Side chain replacements in a minibinder for peptidyl-tRNA hydrolase

The target was peptidyl-tRNA hydrolase from Pyrobaculum aerophilum.

Target sequence: MDVKMTIAIRGDLKISCGKAAAQAGHAAVECVLAAMGDAKWRKWLDQWLEEGQKKIVLTADDAAHLYQLHERAKSLGLPTAVVIDAGLTELPPGTPTAICVGPAPDELVDKVTGSLKLYK

Starting minibinder sequence: SEAEERRARAAKAAFVASAEKLMKEYAPLLNPRERREMGRNHSRINEAVFDSEVSVEQVQELLRELARSHPPVRAYLLEVLEELGRMKAAMQ

Predicted structure:
Amino acid sequence: MDVKMTIAIRGDLKISCGKAAAQAGHAAVECVLAAMGDAKWRKWLDQWLEEGQKKIVLTADDAAHLYQLHERAKSLGLPTAVVIDAGLTELPPGTPTAICVGPAPDELVDKVTGSLKLYK
Amino acid sequence: SEAEERRARAAKAAFVASAEKLMKEYAPLLNPRERREMGRNHSRINEAVFDSEVSVEQVQELLRELARSHPPVRAYLLEVLEELGRMKAAMQ
């Protein structure tokens, strides 16, 4: 059973690739923290850490899409978090910028983000 | 039905877009602490709108309570409440 984390960044934001990389970093930290807080998720987290921390960065359409993906992940019992900008961009504090899903089995993560395109 | 689900998704997306525009409009009128307060409320409201276990009526109650308990950002919250009413009407 393979495990991964996916990160979806809003494609409708005009942010530099450096800022997008920072959002992916925030997302990864948030999902690791979420997974540490649950015994079920801890087993997936430990496997993911041991196997090289596979991450795929994808594109979400807009803010509403982030919240839809987040609710989907929650309903499937997966580690997930919405990244909220704290002023690292020109966006107001509270702006959602990204979501993470996992670490979790590939086929469960794919039920949430499997149709998304890679971030560019 | 599928038509109902498409209508609900569209209504929620319109609400989120409108709430973001409102946040951008109010931000210059607020100091940094008030902007963070607005942001925390904005995030909480959007999460509640997409929570499958929370009704639109419960989100309306949340907004009314937040408007009462958060005077510096009350004007923003009351306009968001109006947008939530439009979302509710569009879902029907």

All structures and binding effects described here are computed predictions, not measurements.

Trial 1 made three replacements in the starting binder, N46M, D51S and S52A, and left predicted affinity about the same. In the binder's second helix, methionine at 46 rested against the target's Y67, as asparagine had. In the following loop, D51S removed a negative charge from beside the target's E71, while S52A gave up a side chain hydrogen bond to E71 and kept the backbone one. The binder's M23 also lost contact with the target's P92. Relief from charge repulsion may have offset these losses. The starting design remained the parent, meaning the best design so far, on which the next trial was built and against which it was judged.

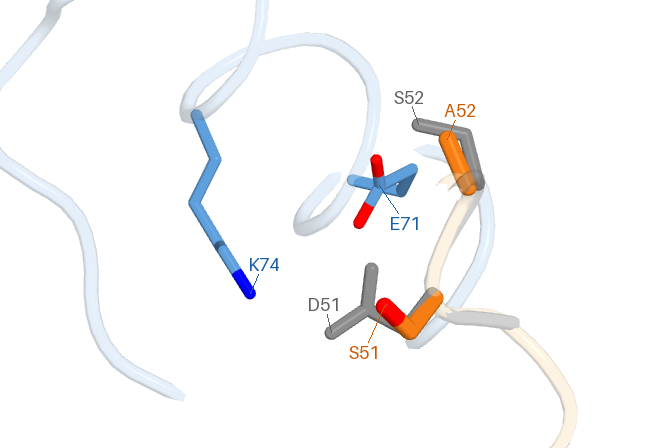
S52A and D51S near the target's E71 and K74, with old side chains in gray, new ones in orange and target residues in blue. Throughout, dashed lines are the polar contacts of just the one model drawn; a bond that most other predictions lack is treated as absent in the text.

Trial 2, H42L in the second helix, ranked level with the parent and was not kept. Histidine had only grazed the target's G94, and leucine only grazed its P93. Elsewhere, the binder's M23 and A27 reached P93, its S43 traded a hydrogen bond to G94 for contact with the target's I84, and its V16 left the target's A63 and A64. These shifts apparently balanced out.

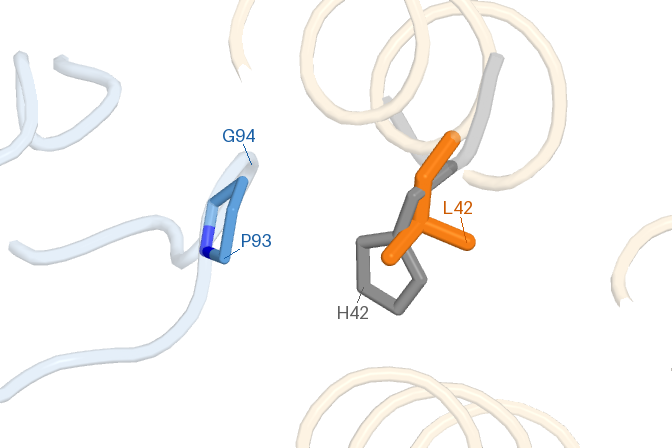
H42L beside the target's P93 and G94.

Trial 3 introduced R35Q, which ranked slightly higher and became the new parent. Both arginine and glutamine, near the start of the second helix, lay against P93 in a target loop. Proline offers no charged partner for arginine, so a neutral side chain with a similar stem of methylene groups may have served a little better. The contacts themselves did not explain the gain.

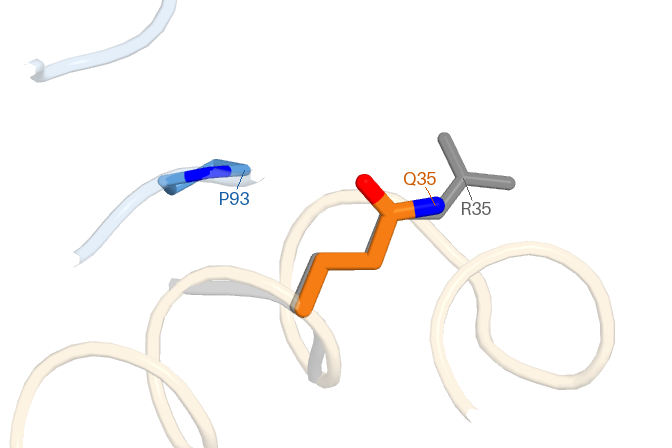
R35Q next to the target's P93.

In trial 4, M23L in the first helix gave slightly higher predicted affinity and was carried forward. Methionine had touched the target's P92 and T95, whereas leucine touched only P92. Farther along the interface, the binder's D51 gained a salt bridge to the target's K74. That charge pair may have helped, and leucine, being less flexible than methionine, may also have paid a smaller price for settling against the proline ring.

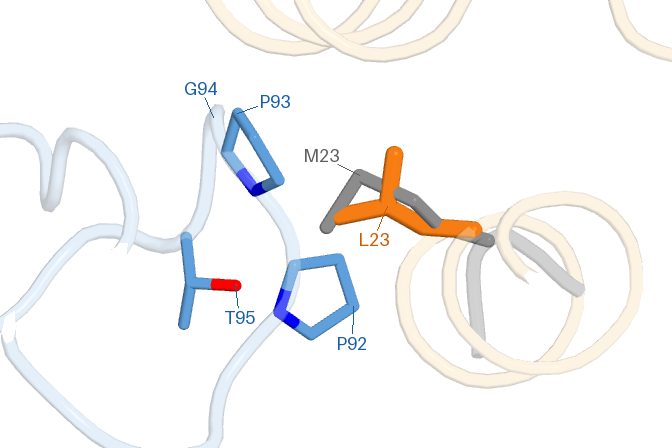
M23L alongside the target loop residues P92, P93, G94 and T95.

S43H, in trial 5, was predicted to be harmless but no improvement, so the parent stayed. In the middle of the second helix, serine had formed a hydrogen bond to the backbone of the target's G94. Histidine instead made one to the target's Y67 and nestled among Y67, V82 and I84. The binder's L23 also reached G94 and its E47 formed a hydrogen bond to the target's H70, while its A27 lost touch with the target's P92. The broader contact brought no advantage, perhaps because burying a polar ring cost about as much as it returned.

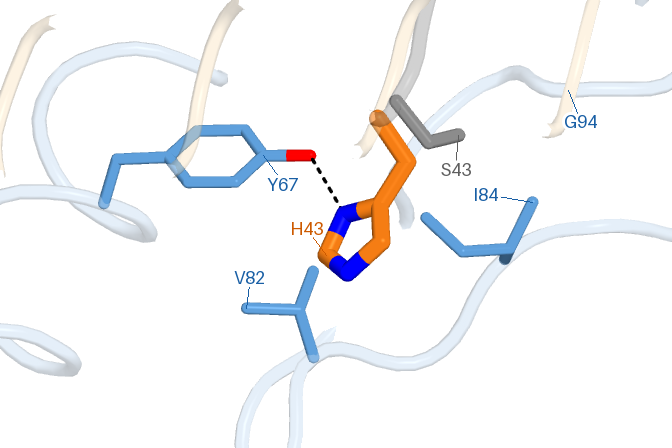
S43H among the target's Y67, V82, I84 and G94.

Trial 6 tried Q35V, which ranked lower and was dropped. Valine still met the target's P93, as glutamine had, so no lost contact accounted for the decline. Valine branches close to the backbone and is less comfortable in a helix than glutamine or arginine, which may have made it a poorer fit here.

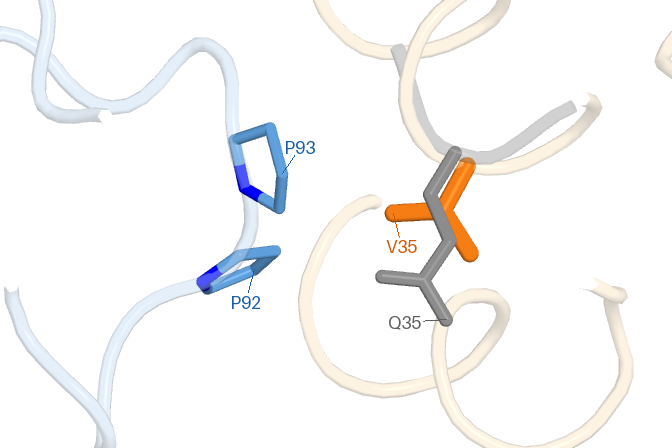
Q35V with the target's P92 and P93.

Predicted affinity hardly moved with P72A in trial 7, and proline stayed. This position lay in a binder loop, and neither residue made lasting contact with the target. The loop seemed able to do without proline's rigidity.

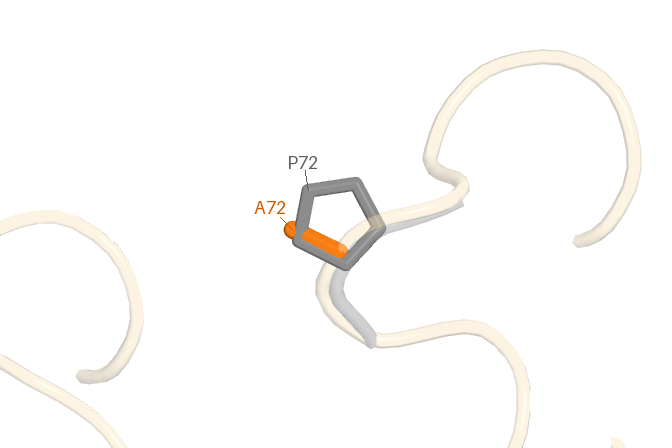
P72A in the binder, with no target residue near enough to be drawn.

Trial 8 combined R9S, Q35D and H42L, ranked far lower and was discarded. In the first helix, serine at 9 made a hydrogen bond to the target's Q68, where arginine had leaned against it. Aspartate at 35 stayed on the target's P93, and leucine at 42 had no stable partner. Contacts also disappeared between the binder's V16 and the target's A64 and between the binder's A27 and the target's P92, as did the hydrogen bond from the binder's S43 to the target's G94. H42L had been neutral in an earlier parent, which cast suspicion on shortening residue 9 or putting a negative charge against proline, but the trial could not single out a cause.

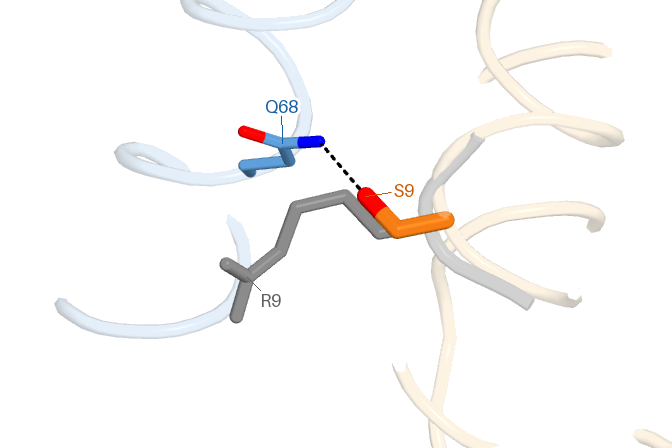
R9S beside the target's Q68.

Trial 9, F50R, was predicted to be very harmful and was rejected. At the end of the second helix, phenylalanine had fitted against A64, Y67 and Q68 on a target helix. With arginine there, the binder could not be placed reliably on the target, so the new contacts were unknown. A flexible, charged side chain was probably a poor substitute for a flat ring on a patch formed partly by an alanine methyl group and a tyrosine ring.

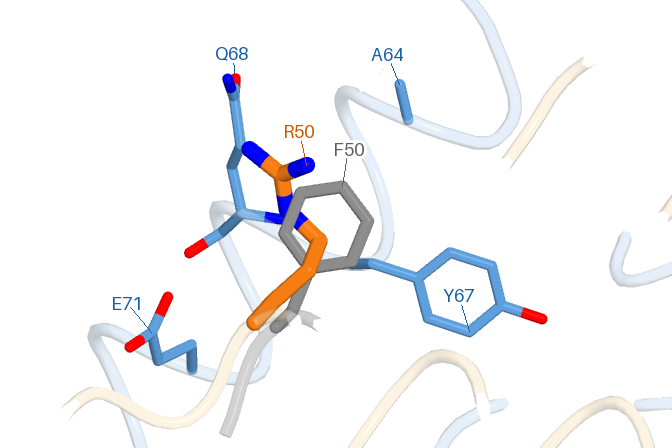
F50R with the target's A64, Y67, Q68 and E71.

With V16D in trial 10, predicted affinity was far lower, and the parent was retained. Valine, in the first helix, had covered the target's A63 and A64. Aspartate still touched A64 and formed a hydrogen bond to its backbone, but left A63. The binder's K24 and A27 both came away from the target's P92, although its S52 made additional contact with the target's E71. Stripping water from a carboxylate to set it against alanine is costly, and the new hydrogen bond probably did not repay that cost.

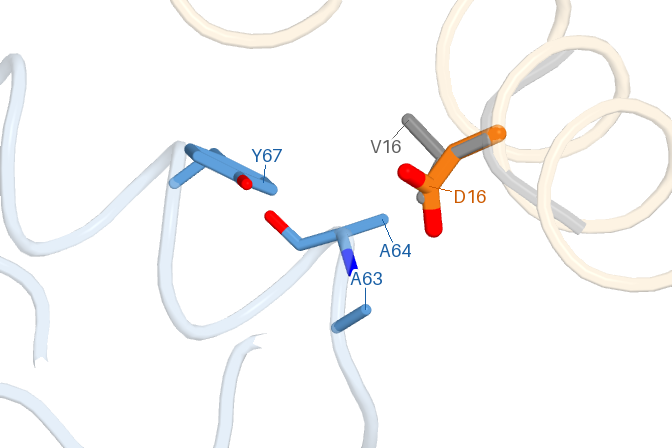
V16D near the target's A63, A64 and Y67.

Trial 11 brought together V16A, A27N and E47L. The design ranked higher, and all three replacements passed into the parent. Alanine at 16 kept contact with the target's A64 but not A63, and asparagine at 27, late in the first helix, met the target's P92 as alanine had. In the second helix, glutamate at 47 had only skimmed the target's Y67 and H70, whereas leucine settled against Y67. The gain came despite the binder's K24 slipping from P92 and its S43 losing the hydrogen bond to the target's G94. Exchanging a charge for a hydrophobic side chain beside the tyrosine ring was a plausible source of the improvement, though none of the three replacements was tested alone.

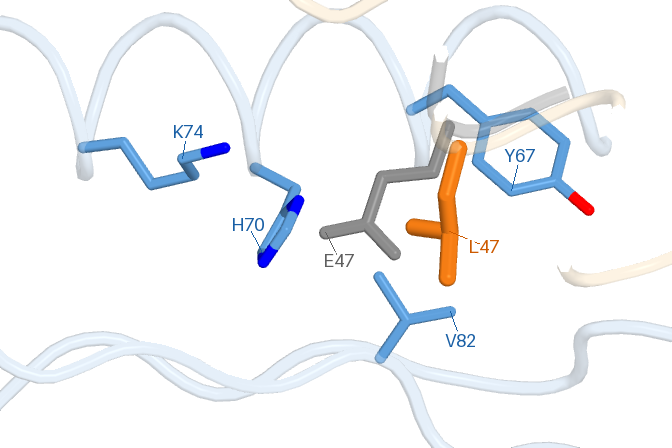
E47L with the target's Y67, H70, K74 and V82.

Trial 12, A8T, made no real difference to the ranking and was left behind. Neither alanine nor threonine at this early position in the first helix held a contact with the target, so the added hydroxyl and methyl groups presumably had little to act on.

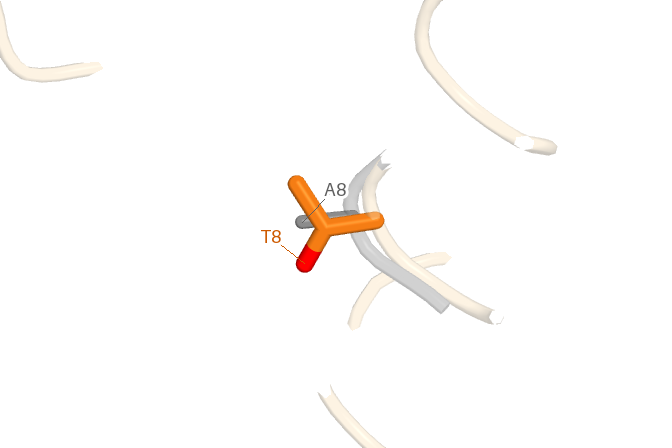
A8T in the binder, with no target residue within drawing range.

In trial 13, S52P was predicted to be harmful, and serine was kept. This loop residue had touched the target's E71 and formed hydrogen bonds to it through both backbone and side chain. Proline preserved only the touch, since it has neither a backbone NH nor a hydroxyl to offer a carboxylate. The binder's S43 regained its hydrogen bond to the target's G94, which did not make up the difference. Alanine at 52 had kept the backbone bond in the neutral combination of trial 1, suggesting that losing this bond, or constraining the loop, mattered more than losing the hydroxyl.

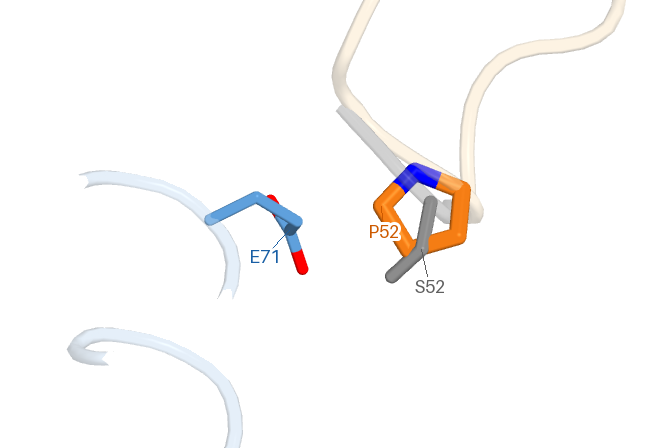
S52P next to the target's E71.

Trial 14 tested F50M, which ranked far below the parent and was set aside. Methionine maintained contact with the target's Y67 and Q68 but no longer reached A64. Hydrophobic character alone was evidently insufficient, and the patch seemed to need the breadth and rigidity of a ring.

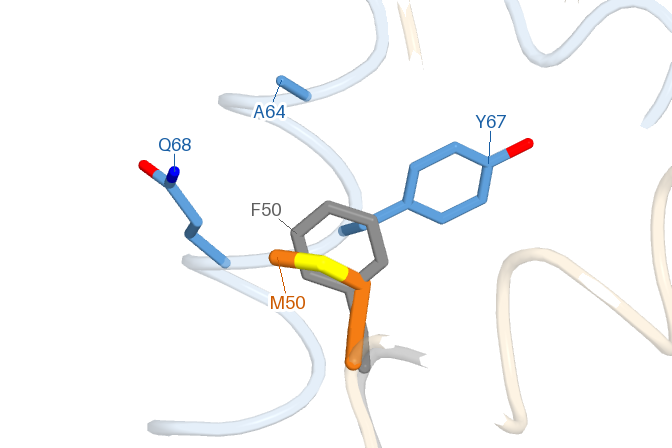
F50M facing the target's A64, Y67 and Q68.

F50W followed in trial 15, with predicted affinity about equal to the parent's. Tryptophan spanned the target's A64, Y67 and Q68 just as phenylalanine did. Taken with the arginine and methionine results, this pointed to a preference for an aromatic side chain covering the whole patch. The larger ring system added no advantage, so phenylalanine remained.

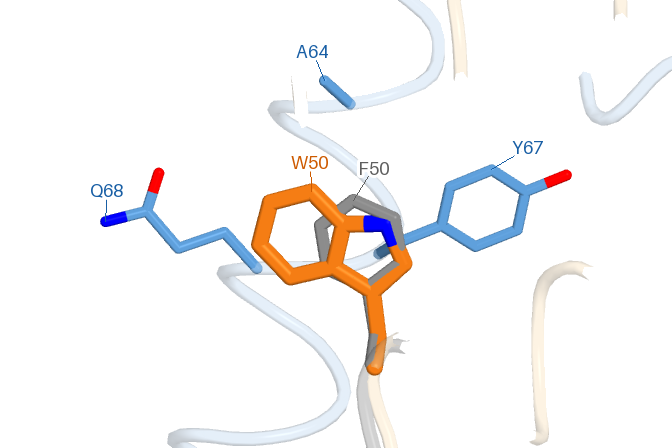
F50W facing the target's A64, Y67 and Q68.

Trial 16 made the replacement K24M in the first helix, which was predicted to be neutral and was not adopted. Lysine had been at the edge of contact with the target's P92, and methionine lay more fully against it. With the binder's L23 and N27 already touching that proline, there may have been little left to gain.

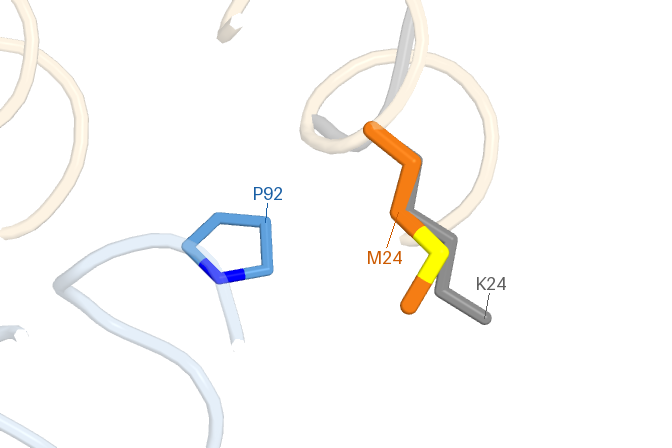
K24M beside the target's P92.

Trial 17 combined R9L, Q35R and D51S and ranked about the same, leaving the parent in place. Leucine at 9 took over arginine's contact with the target's Q68, and the restored arginine at 35 stayed against the target's P93. Serine at 51 removed the repulsion with the target's E71, but also the salt bridge to its K74. Those two effects may have cancelled, although small opposing effects from the other replacements could also have been hidden.

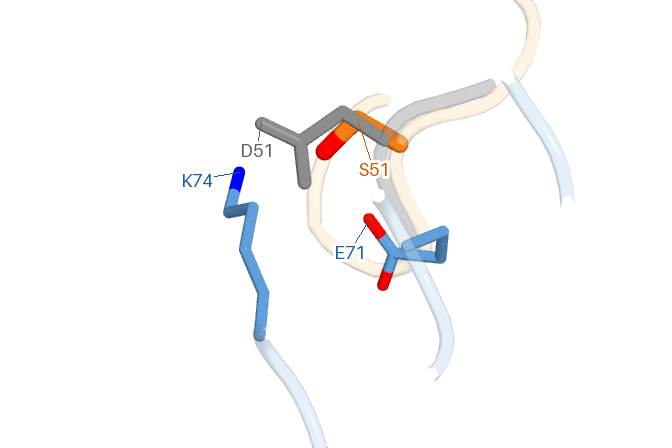
D51S near the target's E71 and K74.

In trial 18, S43M left predicted affinity essentially unchanged and was not carried forward. Methionine touched the target's I84, as serine did in this parent. The binder's R9 gained a hydrogen bond to the target's Q68, and its D51 was no longer close to the like charge of the target's E71, but its S52 lost the backbone hydrogen bond to E71. As with histidine earlier, position 43 accommodated a larger side chain without apparent benefit.

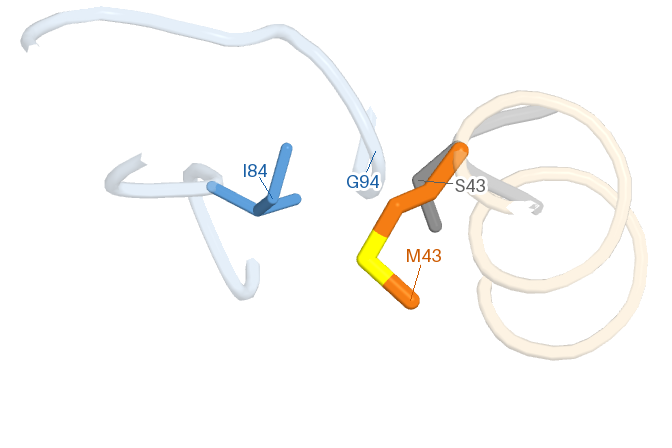
S43M with the target's I84 and G94.

The best design overall was the one from trial 11, carrying V16A, M23L, A27N, R35Q and E47L. It ranked far higher than the starting design, and its interface was predicted with confidence.

Final minibinder sequence: SEAEERRARAAKAAFAASAEKLLKEYNPLLNPREQREMGRNHSRINLAVFDSEVSVEQVQELLRELARSHPPVRAYLLEVLEELGRMKAAMQ

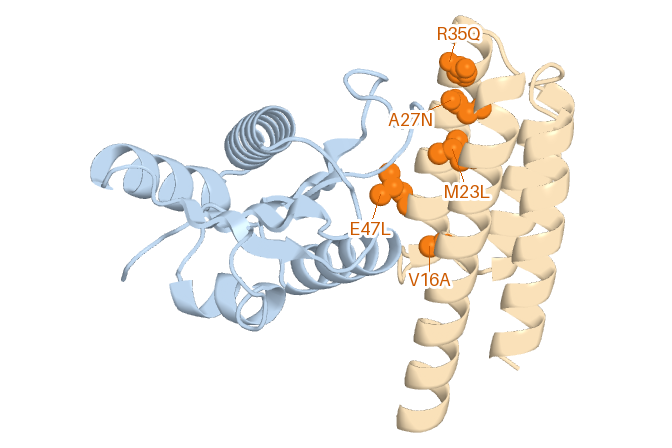
The whole final complex, with the target in pale blue, the binder in pale orange and the side chains that differ from the start as orange spheres.

The predictions favored a binder that covered the target helix bearing A64, Y67 and Q68 with mostly nonpolar side chains. The clearest preference was for an aromatic ring at binder position 50, where phenylalanine and tryptophan ranked alike and methionine and arginine ranked far lower. Around it, the best design placed L47 and N46 against the target's Y67, R9 against its Q68 and A16 against its A64. A small nonpolar residue, alanine or valine, suited position 16, and aspartate was one to avoid. At position 52, the predictions favored a residue able to donate hydrogen bonds to the target's E71, such as serine, over proline.

Against the target's P92 and P93, the predictions slightly favored leucine at binder position 23 and glutamine at 35, with the binder's N27 and R36 alongside. Valine at 35 was unfavorable, and aspartate there was suspect. The binder's E20 formed a salt bridge with the target's R10 in both the starting and final designs, but its importance was never tested. Extra contact from positions 24 and 43 brought no predicted gain, so the priorities were to keep the ring at 50, keep negative charge away from the target's A63 and A64, and preserve hydrogen bonding to its E71.